# Fitting a minibinder to a hydrophobic patch ringed with charges

This site asks a binder to cover exposed leucine, isoleucine and phenylalanine side chains while accommodating nearby arginines, a lysine and several acids. Burying the hydrophobic groups is generally favorable, but burying a charge without a partner is costly.

The target is 2-amino-4-hydroxy-6-hydroxymethyldihydropteridine pyrophosphokinase from a Paracoccaceae bacterium, possibly just one domain of it. All structures and binding outcomes here come from computation rather than experiment.

Target sequence: MSPKPLPKDVSCLCLIGSNQKWLGLPSKDVVIETLRRFQEKNLYVRSLSRFYKTPAFPAGSGPDFANVAIEILFKGESDSLLEIFHSIEKEMGRKREKRWGERTVDIDLISFGTMVFPDVAVQRSWVNLPLAEQMQKAPDRLIVPHPRMQDRAFVLGPLMDIAPDWCHPVTGQTVRQMFEALPEMDKATLEIL

Starting 63-residue minibinder: MTDEEELEEVLKEMDRVIFIRLDIAEAIEGPGDIELMAEFERNFQRFKALRRRMVELKRRIAQ

The two are predicted to dock like this:
Amino acid sequence: MSPKPLPKDVSCLCLIGSNQKWLGLPSKDVVIETLRRFQEKNLYVRSLSRFYKTPAFPAGSGPDFANVAIEILFKGESDSLLEIFHSIEKEMGRKREKRWGERTVDIDLISFGTMVFPDVAVQRSWVNLPLAEQMQKAPDRLIVPHPRMQDRAFVLGPLMDIAPDWCHPVTGQTVRQMFEALPEMDKATLEIL
Amino acid sequence: MTDEEELEEVLKEMDRVIFIRLDIAEAIEGPGDIELMAEFERNFQRFKALRRRMVELKRRIAQ
């Protein structure tokens, strides 16, 4: 009698960011508290980047962010993981409002294994979207890998610490290649906390 | 020690390093905390070394 195969862990890359105080805590400490909540939810953190301070986008739009990238190993489906992320954001005081929600922390799924969601054609259309349109347009559904990662120093910089060789399943570019292709001015916005 | 056994030890140490890293990060109040900042950097360099070893061990095991 053969044993039933165990579910495999899926390697997931995530970005945690905050530019808001929570219960009087600075944004760095909000990110740290969020990581403590990962432990409470039994999310296994395999890798943790340095903490980065980055300007709000566009320039002058708000306080600087504290950002960290993590790798987690997850047993389950991406929907289950996103529900856990939503639960943690709710515990950290994320509010839902019909126009704008005030958020204490953002937990972004960057990748879920080699998953491409909803499909390659849709994901590629977001990768190819001109920057001006990216600034004016947001997806109305989950897009995996993250639809803007290839253009964002605040995503790629922390990812260089933990997953420089991760390969984008649609474009074939590594984190290192995407980071090196960024304008030098964008790279210069990264400050290690 | 086999590559599999060494990989298990590397993974345990990576877990310890990440735990300590959160404690150091929480204790730092600013760039003026010179000794804590240095410890934070040493912790990160240890993490990187462990991760490099993990990647190499996984490659060897997959052969």

Each candidate mutates the running best, initially the starting design, and is compared with it. Target residues are marked as such; all others belong to the binder.

## The two helices and the target strand

Problem: Does I to F at position 18 improve or worsen binding?

Solution: It greatly worsens predicted binding. From helix 1, I18 rests against target strand residues R46, S47 and L48. F18 touches target V45 and L48 instead, while L11 and L22 lose packing. The ring may be too bulky to seat the helix as before.

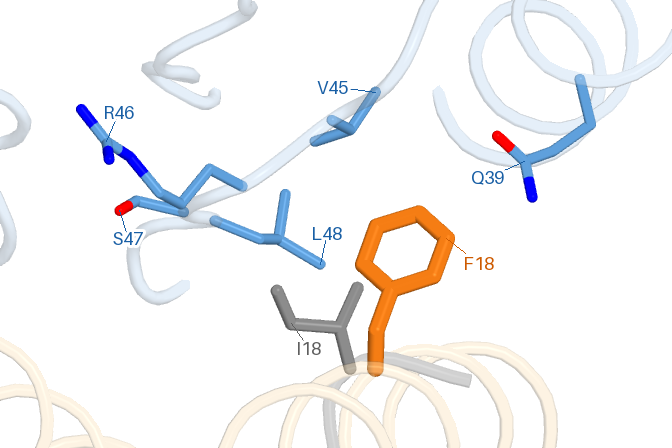
I to F at position 18, with the old side chain gray, the new one orange and target Q39, V45, R46, S47 and L48 blue. In every panel, a dashed line is a polar contact in that particular model; a bond that most other predictions lack is treated as absent in the text.

Problem: Does F to L at position 44 disrupt association?

Solution: Yes, severely, according to the prediction. F44, on helix 2, lies against target R50 and D161. The mutant cannot be placed on the target with confidence, so there are no new contacts to explain the loss.

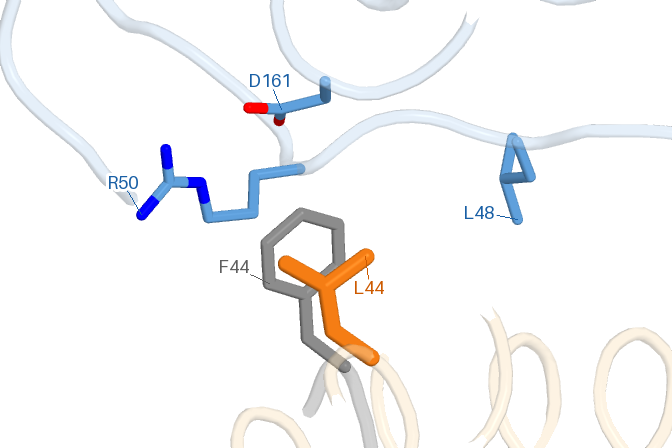
F to L at position 44, with target L48, R50 and D161.

Problem: Will D to F at position 15 let the binder engage more strongly?

Solution: No, it is expected to engage far less strongly. D15, on helix 1, forms a hydrogen bond with target Y44 and a salt bridge with target R46. Phenylalanine still packs against the tyrosine but makes neither polar interaction, probably depriving the arginine of a useful partner.

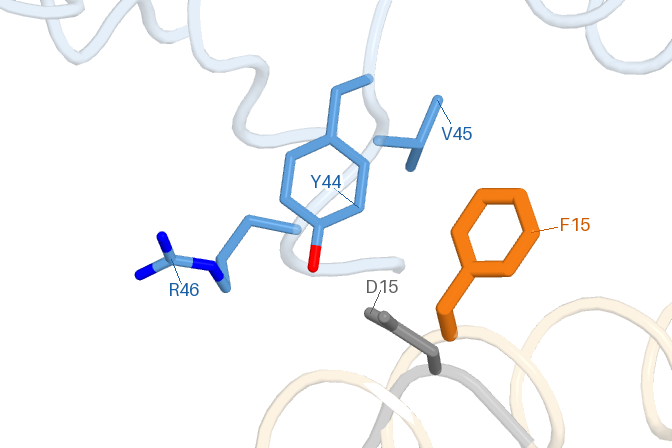
D to F at position 15, with target Y44, V45 and R46.

Problem: How does binding shift, if at all, with M to Y at position 54?

Solution: Predicted binding shifts downward. M54, on helix 2, only grazes target R46, whereas tyrosine packs against it and adds a hydrogen bond. These gains do not explain the decline.

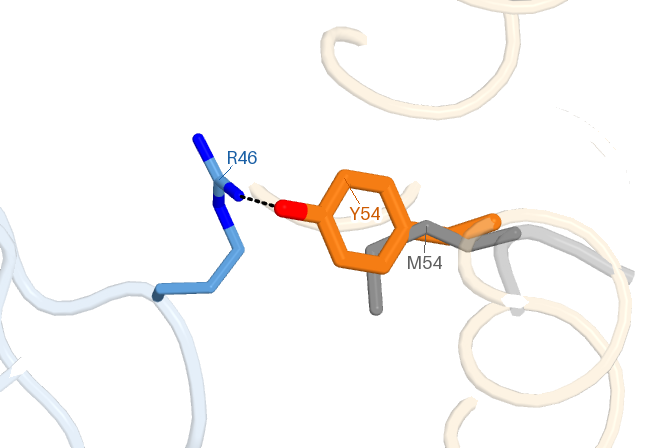
M to Y at position 54, with target R46.

## Helix 1 and the target's basic residues

Problem: Briefly, what do L to H at position 11 and E to R at position 26 do to binding?

Solution: They greatly impair predicted binding. H11 gives up most of leucine's contact with target R46. E26 has a salt bridge to target R36, while R26 sets a positive charge beside it. Either change could contribute.

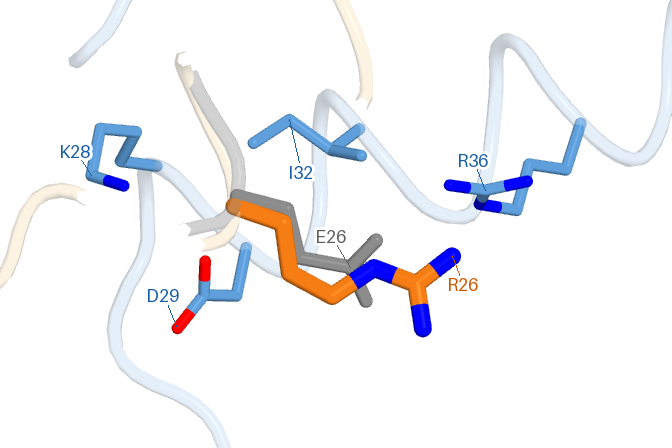
E to R at position 26, with target K28, D29, I32 and R36.

Problem: Will the target be bound less tightly after E to N at position 26?

Solution: Yes, less tightly, as modelled. Glutamate reaches target I32 and R36, but the shorter, neutral asparagine hardly meets either. L22 also loses contact with target R36. Together these losses may account for the decline in this design.

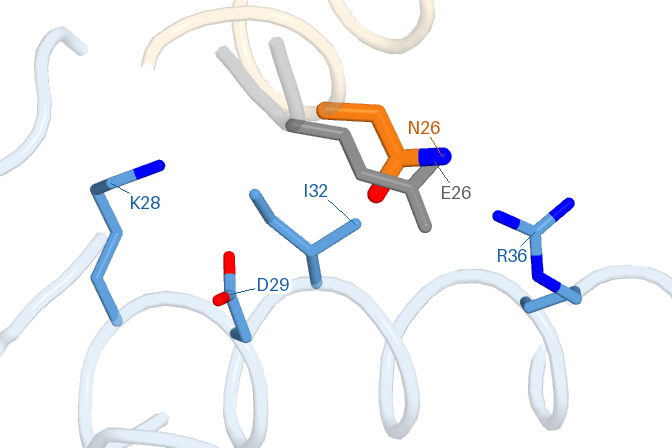
E to N at position 26, with target I32 and R36.

Problem: Does R to D at position 21 improve or worsen binding?

Solution: It greatly improves predicted binding, and this candidate becomes the running best. R21 lies against target L48 and R50, whereas D21 only brushes target L48; F44 also gains contact with target S49. The benefit plausibly comes from removing a large, positive side chain from beside a target arginine.

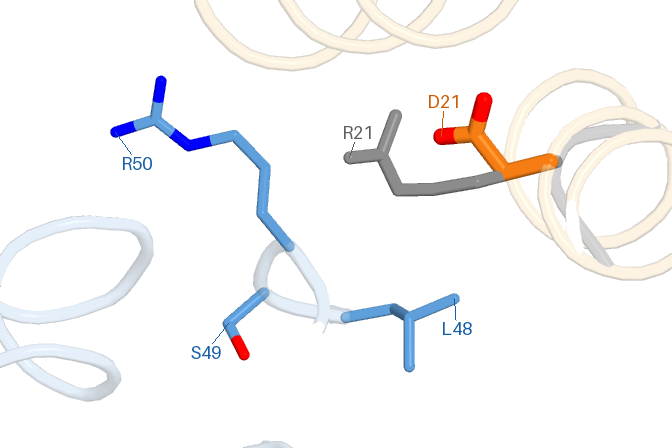
R to D at position 21, with target L48, S49 and R50.

Problem: Does A to Q at position 25 disrupt association?

Solution: No, predicted association is essentially unaffected, and alanine stays. Both residues touch target F51 and make a backbone hydrogen bond to target K28. Glutamine adds packing against target K28 and I32, with no evident benefit.

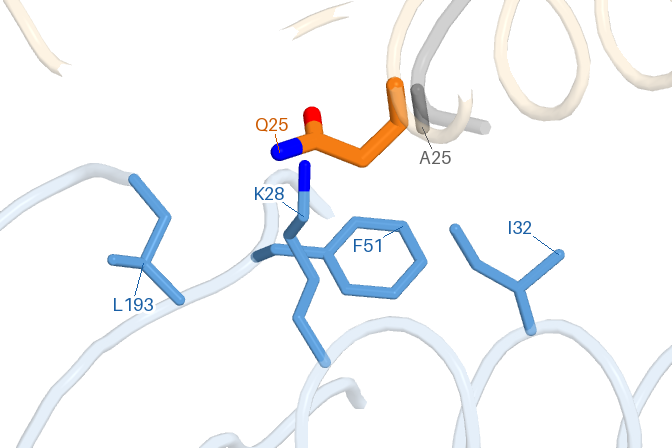
A to Q at position 25, with target K28, I32, F51 and L193.

## The hydrophobic patch and its rim

Problem: Will I to L at position 18, with R to H at position 51, let the binder engage more strongly?

Solution: No, computed engagement is weaker. L18 keeps target S47 and L48 but trades target R46 for V45. On helix 2, H51 loses arginine's salt bridge to target E71 and its hydrogen bonds to target S47 and the target I162 backbone. Those losses look costly, but the two mutations are not tested separately.

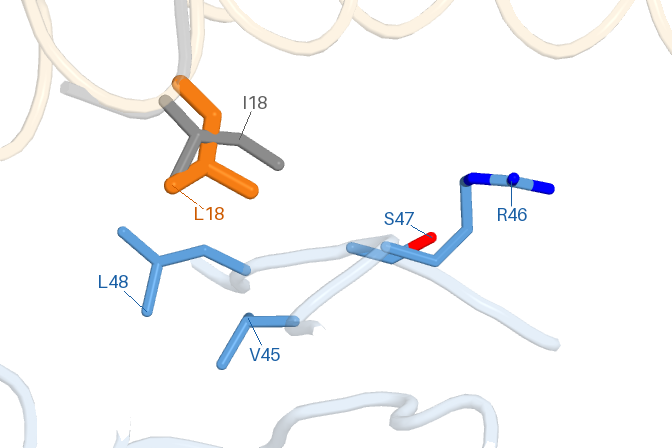
I to L at position 18, with target V45, R46, S47 and L48.

Problem: How does binding shift, if at all, with D to M at position 21?

Solution: Predicted binding shifts upward, giving a new running best. Methionine packs against target L48, which aspartate scarcely reaches, although I18 loses contact with target R46. The position evidently needs no negative charge. A flexible, neutral chain probably restores packing without arginine's repulsion.

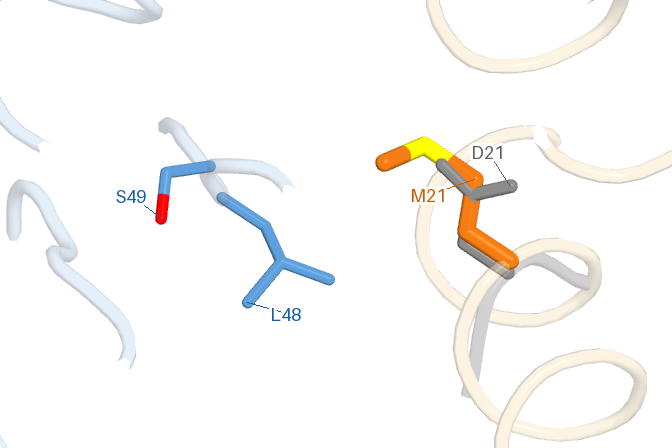
D to M at position 21, with target L48 and S49.

Problem: Briefly, what does E to R at position 26 do on its own?

Solution: It has little predicted effect, and glutamate stays. The salt bridge to target R36 gives way to packing against target I32, so that bridge appears dispensable here. This casts suspicion on H11 in the earlier pair, though position 21 has changed since then.

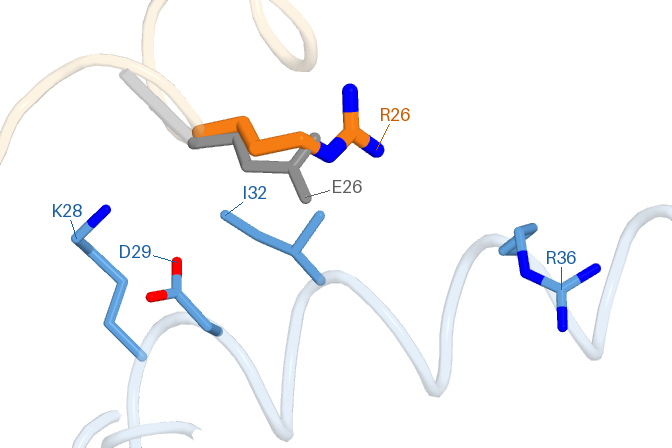
E to R at position 26, with target K28, D29, I32 and R36.

## Helix 2 and the target loops

Problem: Will the target be bound less tightly after A to I at position 25 and F to Y at position 44?

Solution: Yes, far less tightly, by prediction. I25 keeps alanine's contacts and adds target I32. Y44 still lies against target R50 and D161, now hydrogen bonding to the latter. The contacts do not explain the drop, and neither mutation can be singled out.

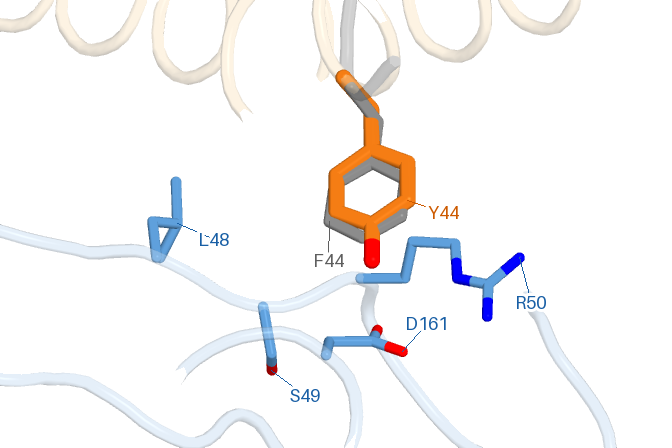
F to Y at position 44, with target L48, S49, R50 and D161.

Problem: Do F to M at position 44 and F to L at position 47 improve or worsen binding?

Solution: They improve predicted binding, and both enter the running best. M44 keeps target R50 and exchanges target D161 for S49. L47 keeps target S47 and adds target R46. Elsewhere, M37 gains target I192 while D15 loses target Y44. Replacing both rings may let the helices settle differently, but the credit belongs to the pair.

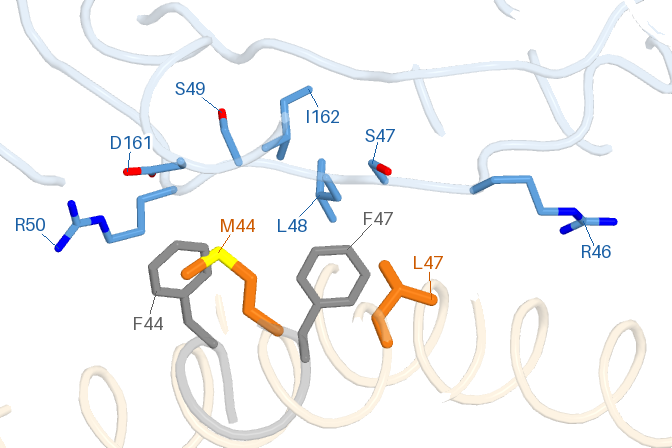
F to M at position 44 and F to L at position 47, with target R46, S47, S49, R50 and D161.

Problem: Do M to Y at position 21 and L to V at position 47 disrupt association?

Solution: Yes, predicted association falls sharply. Y21 retains packing against target L48 and adds a hydrogen bond to its backbone, but the shorter V47 nearly loses target R46 and S47. M37, F40 and E41 also shed contacts. A bulky ring, a shortened side chain or both may unsettle helix 2.

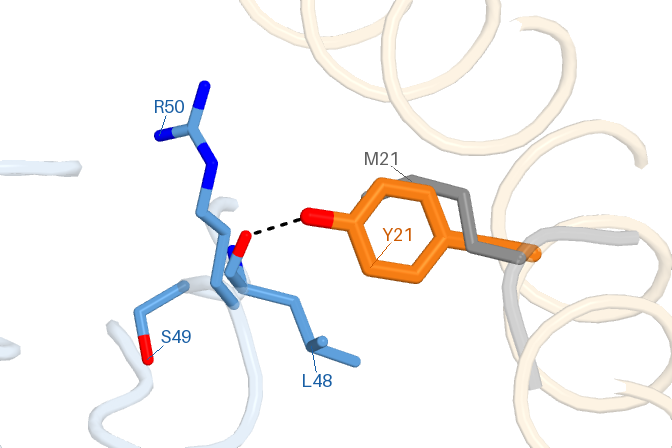
M to Y at position 21, with target L48, S49 and R50.

## The end of helix 1 and the binder's loop

Problem: Will I to E at position 28, with K to N at position 48, let the binder engage more strongly?

Solution: No, it is predicted to engage less strongly. In the loop, the backbone hydrogen bond from I28 to target K28 gives way to a salt bridge from E28. On helix 2, N48 loses lysine's hydrogen bond to the target D161 backbone. The new charge pair may not repay these losses, though each mutation's share is unknown.

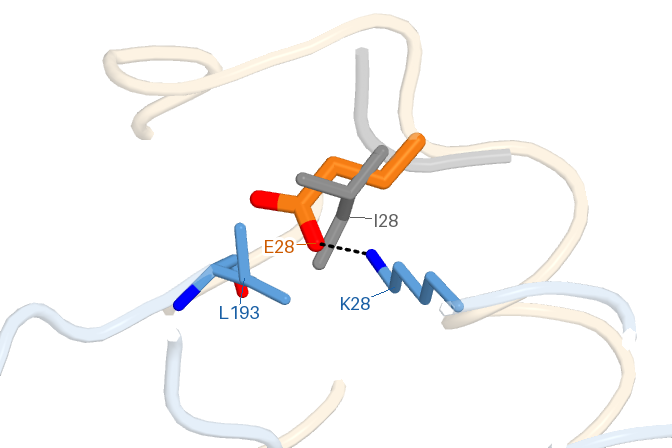
I to E at position 28, with target K28 and L193.

Problem: How does binding shift, if at all, with E to D at position 26?

Solution: Predicted binding hardly shifts, and glutamate stays. Aspartate loses the packing against target I32 and the salt bridge to target R36, and remains near the like charge of target D29. L22 gains contact with target R36, which may compensate.

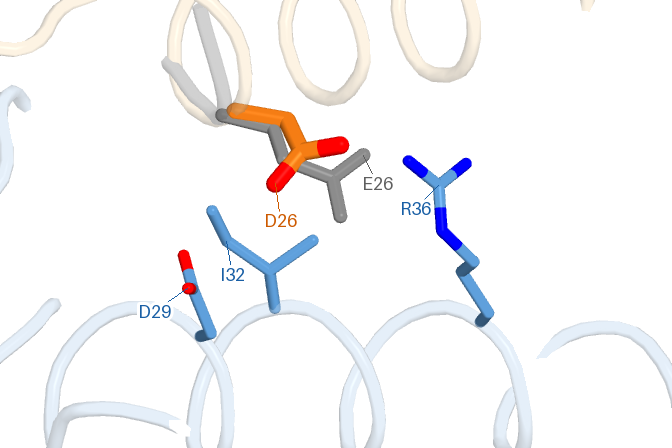
E to D at position 26, with target D29, I32 and R36.

## The whole interface

The overall best carries R to M at position 21, F to M at position 44 and F to L at position 47. Its predicted binding is far better than the starting design's, and its interface is modelled with confidence.

Final sequence: MTDEEELEEVLKEMDRVIFIMLDIAEAIEGPGDIELMAEFERNMQRLKALRRRMVELKRRIAQ

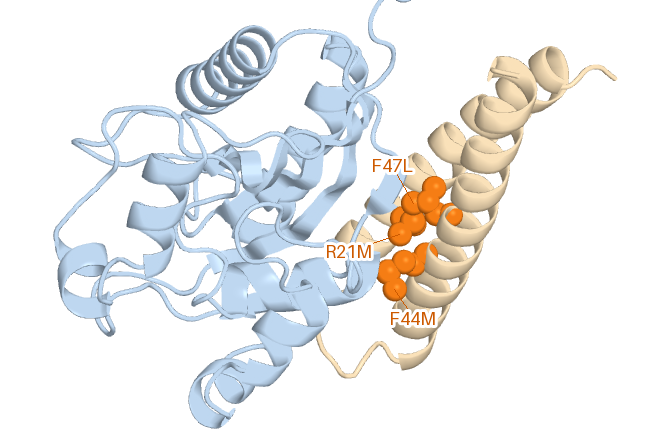
The final complex, with the target pale blue, the binder pale orange and side chains that differ from the start as orange spheres.

The predictions favor nonaromatic hydrophobic side chains along target residues V45 to R50: isoleucine at position 18, methionine at 21, and methionine at 44 paired with leucine at 47. Around them, they favor keeping the acidic D15 opposite target R46. R51 opposite target E71 and K48 at the target D161 backbone also look useful, though that evidence comes from paired mutations. Position 25 accepts alanine or glutamine. Position 26 accepts glutamate, aspartate or arginine in the later designs, while asparagine fares worse in the starting one.

The predictions argue against arginine at position 21, phenylalanine at 15 or 18, tyrosine at 54, and leucine alone at 44. Candidates containing tyrosine at 21 or 44 also fare poorly. On this surface, side chains of suitable size and charge appear to matter more than extra hydrogen bonds.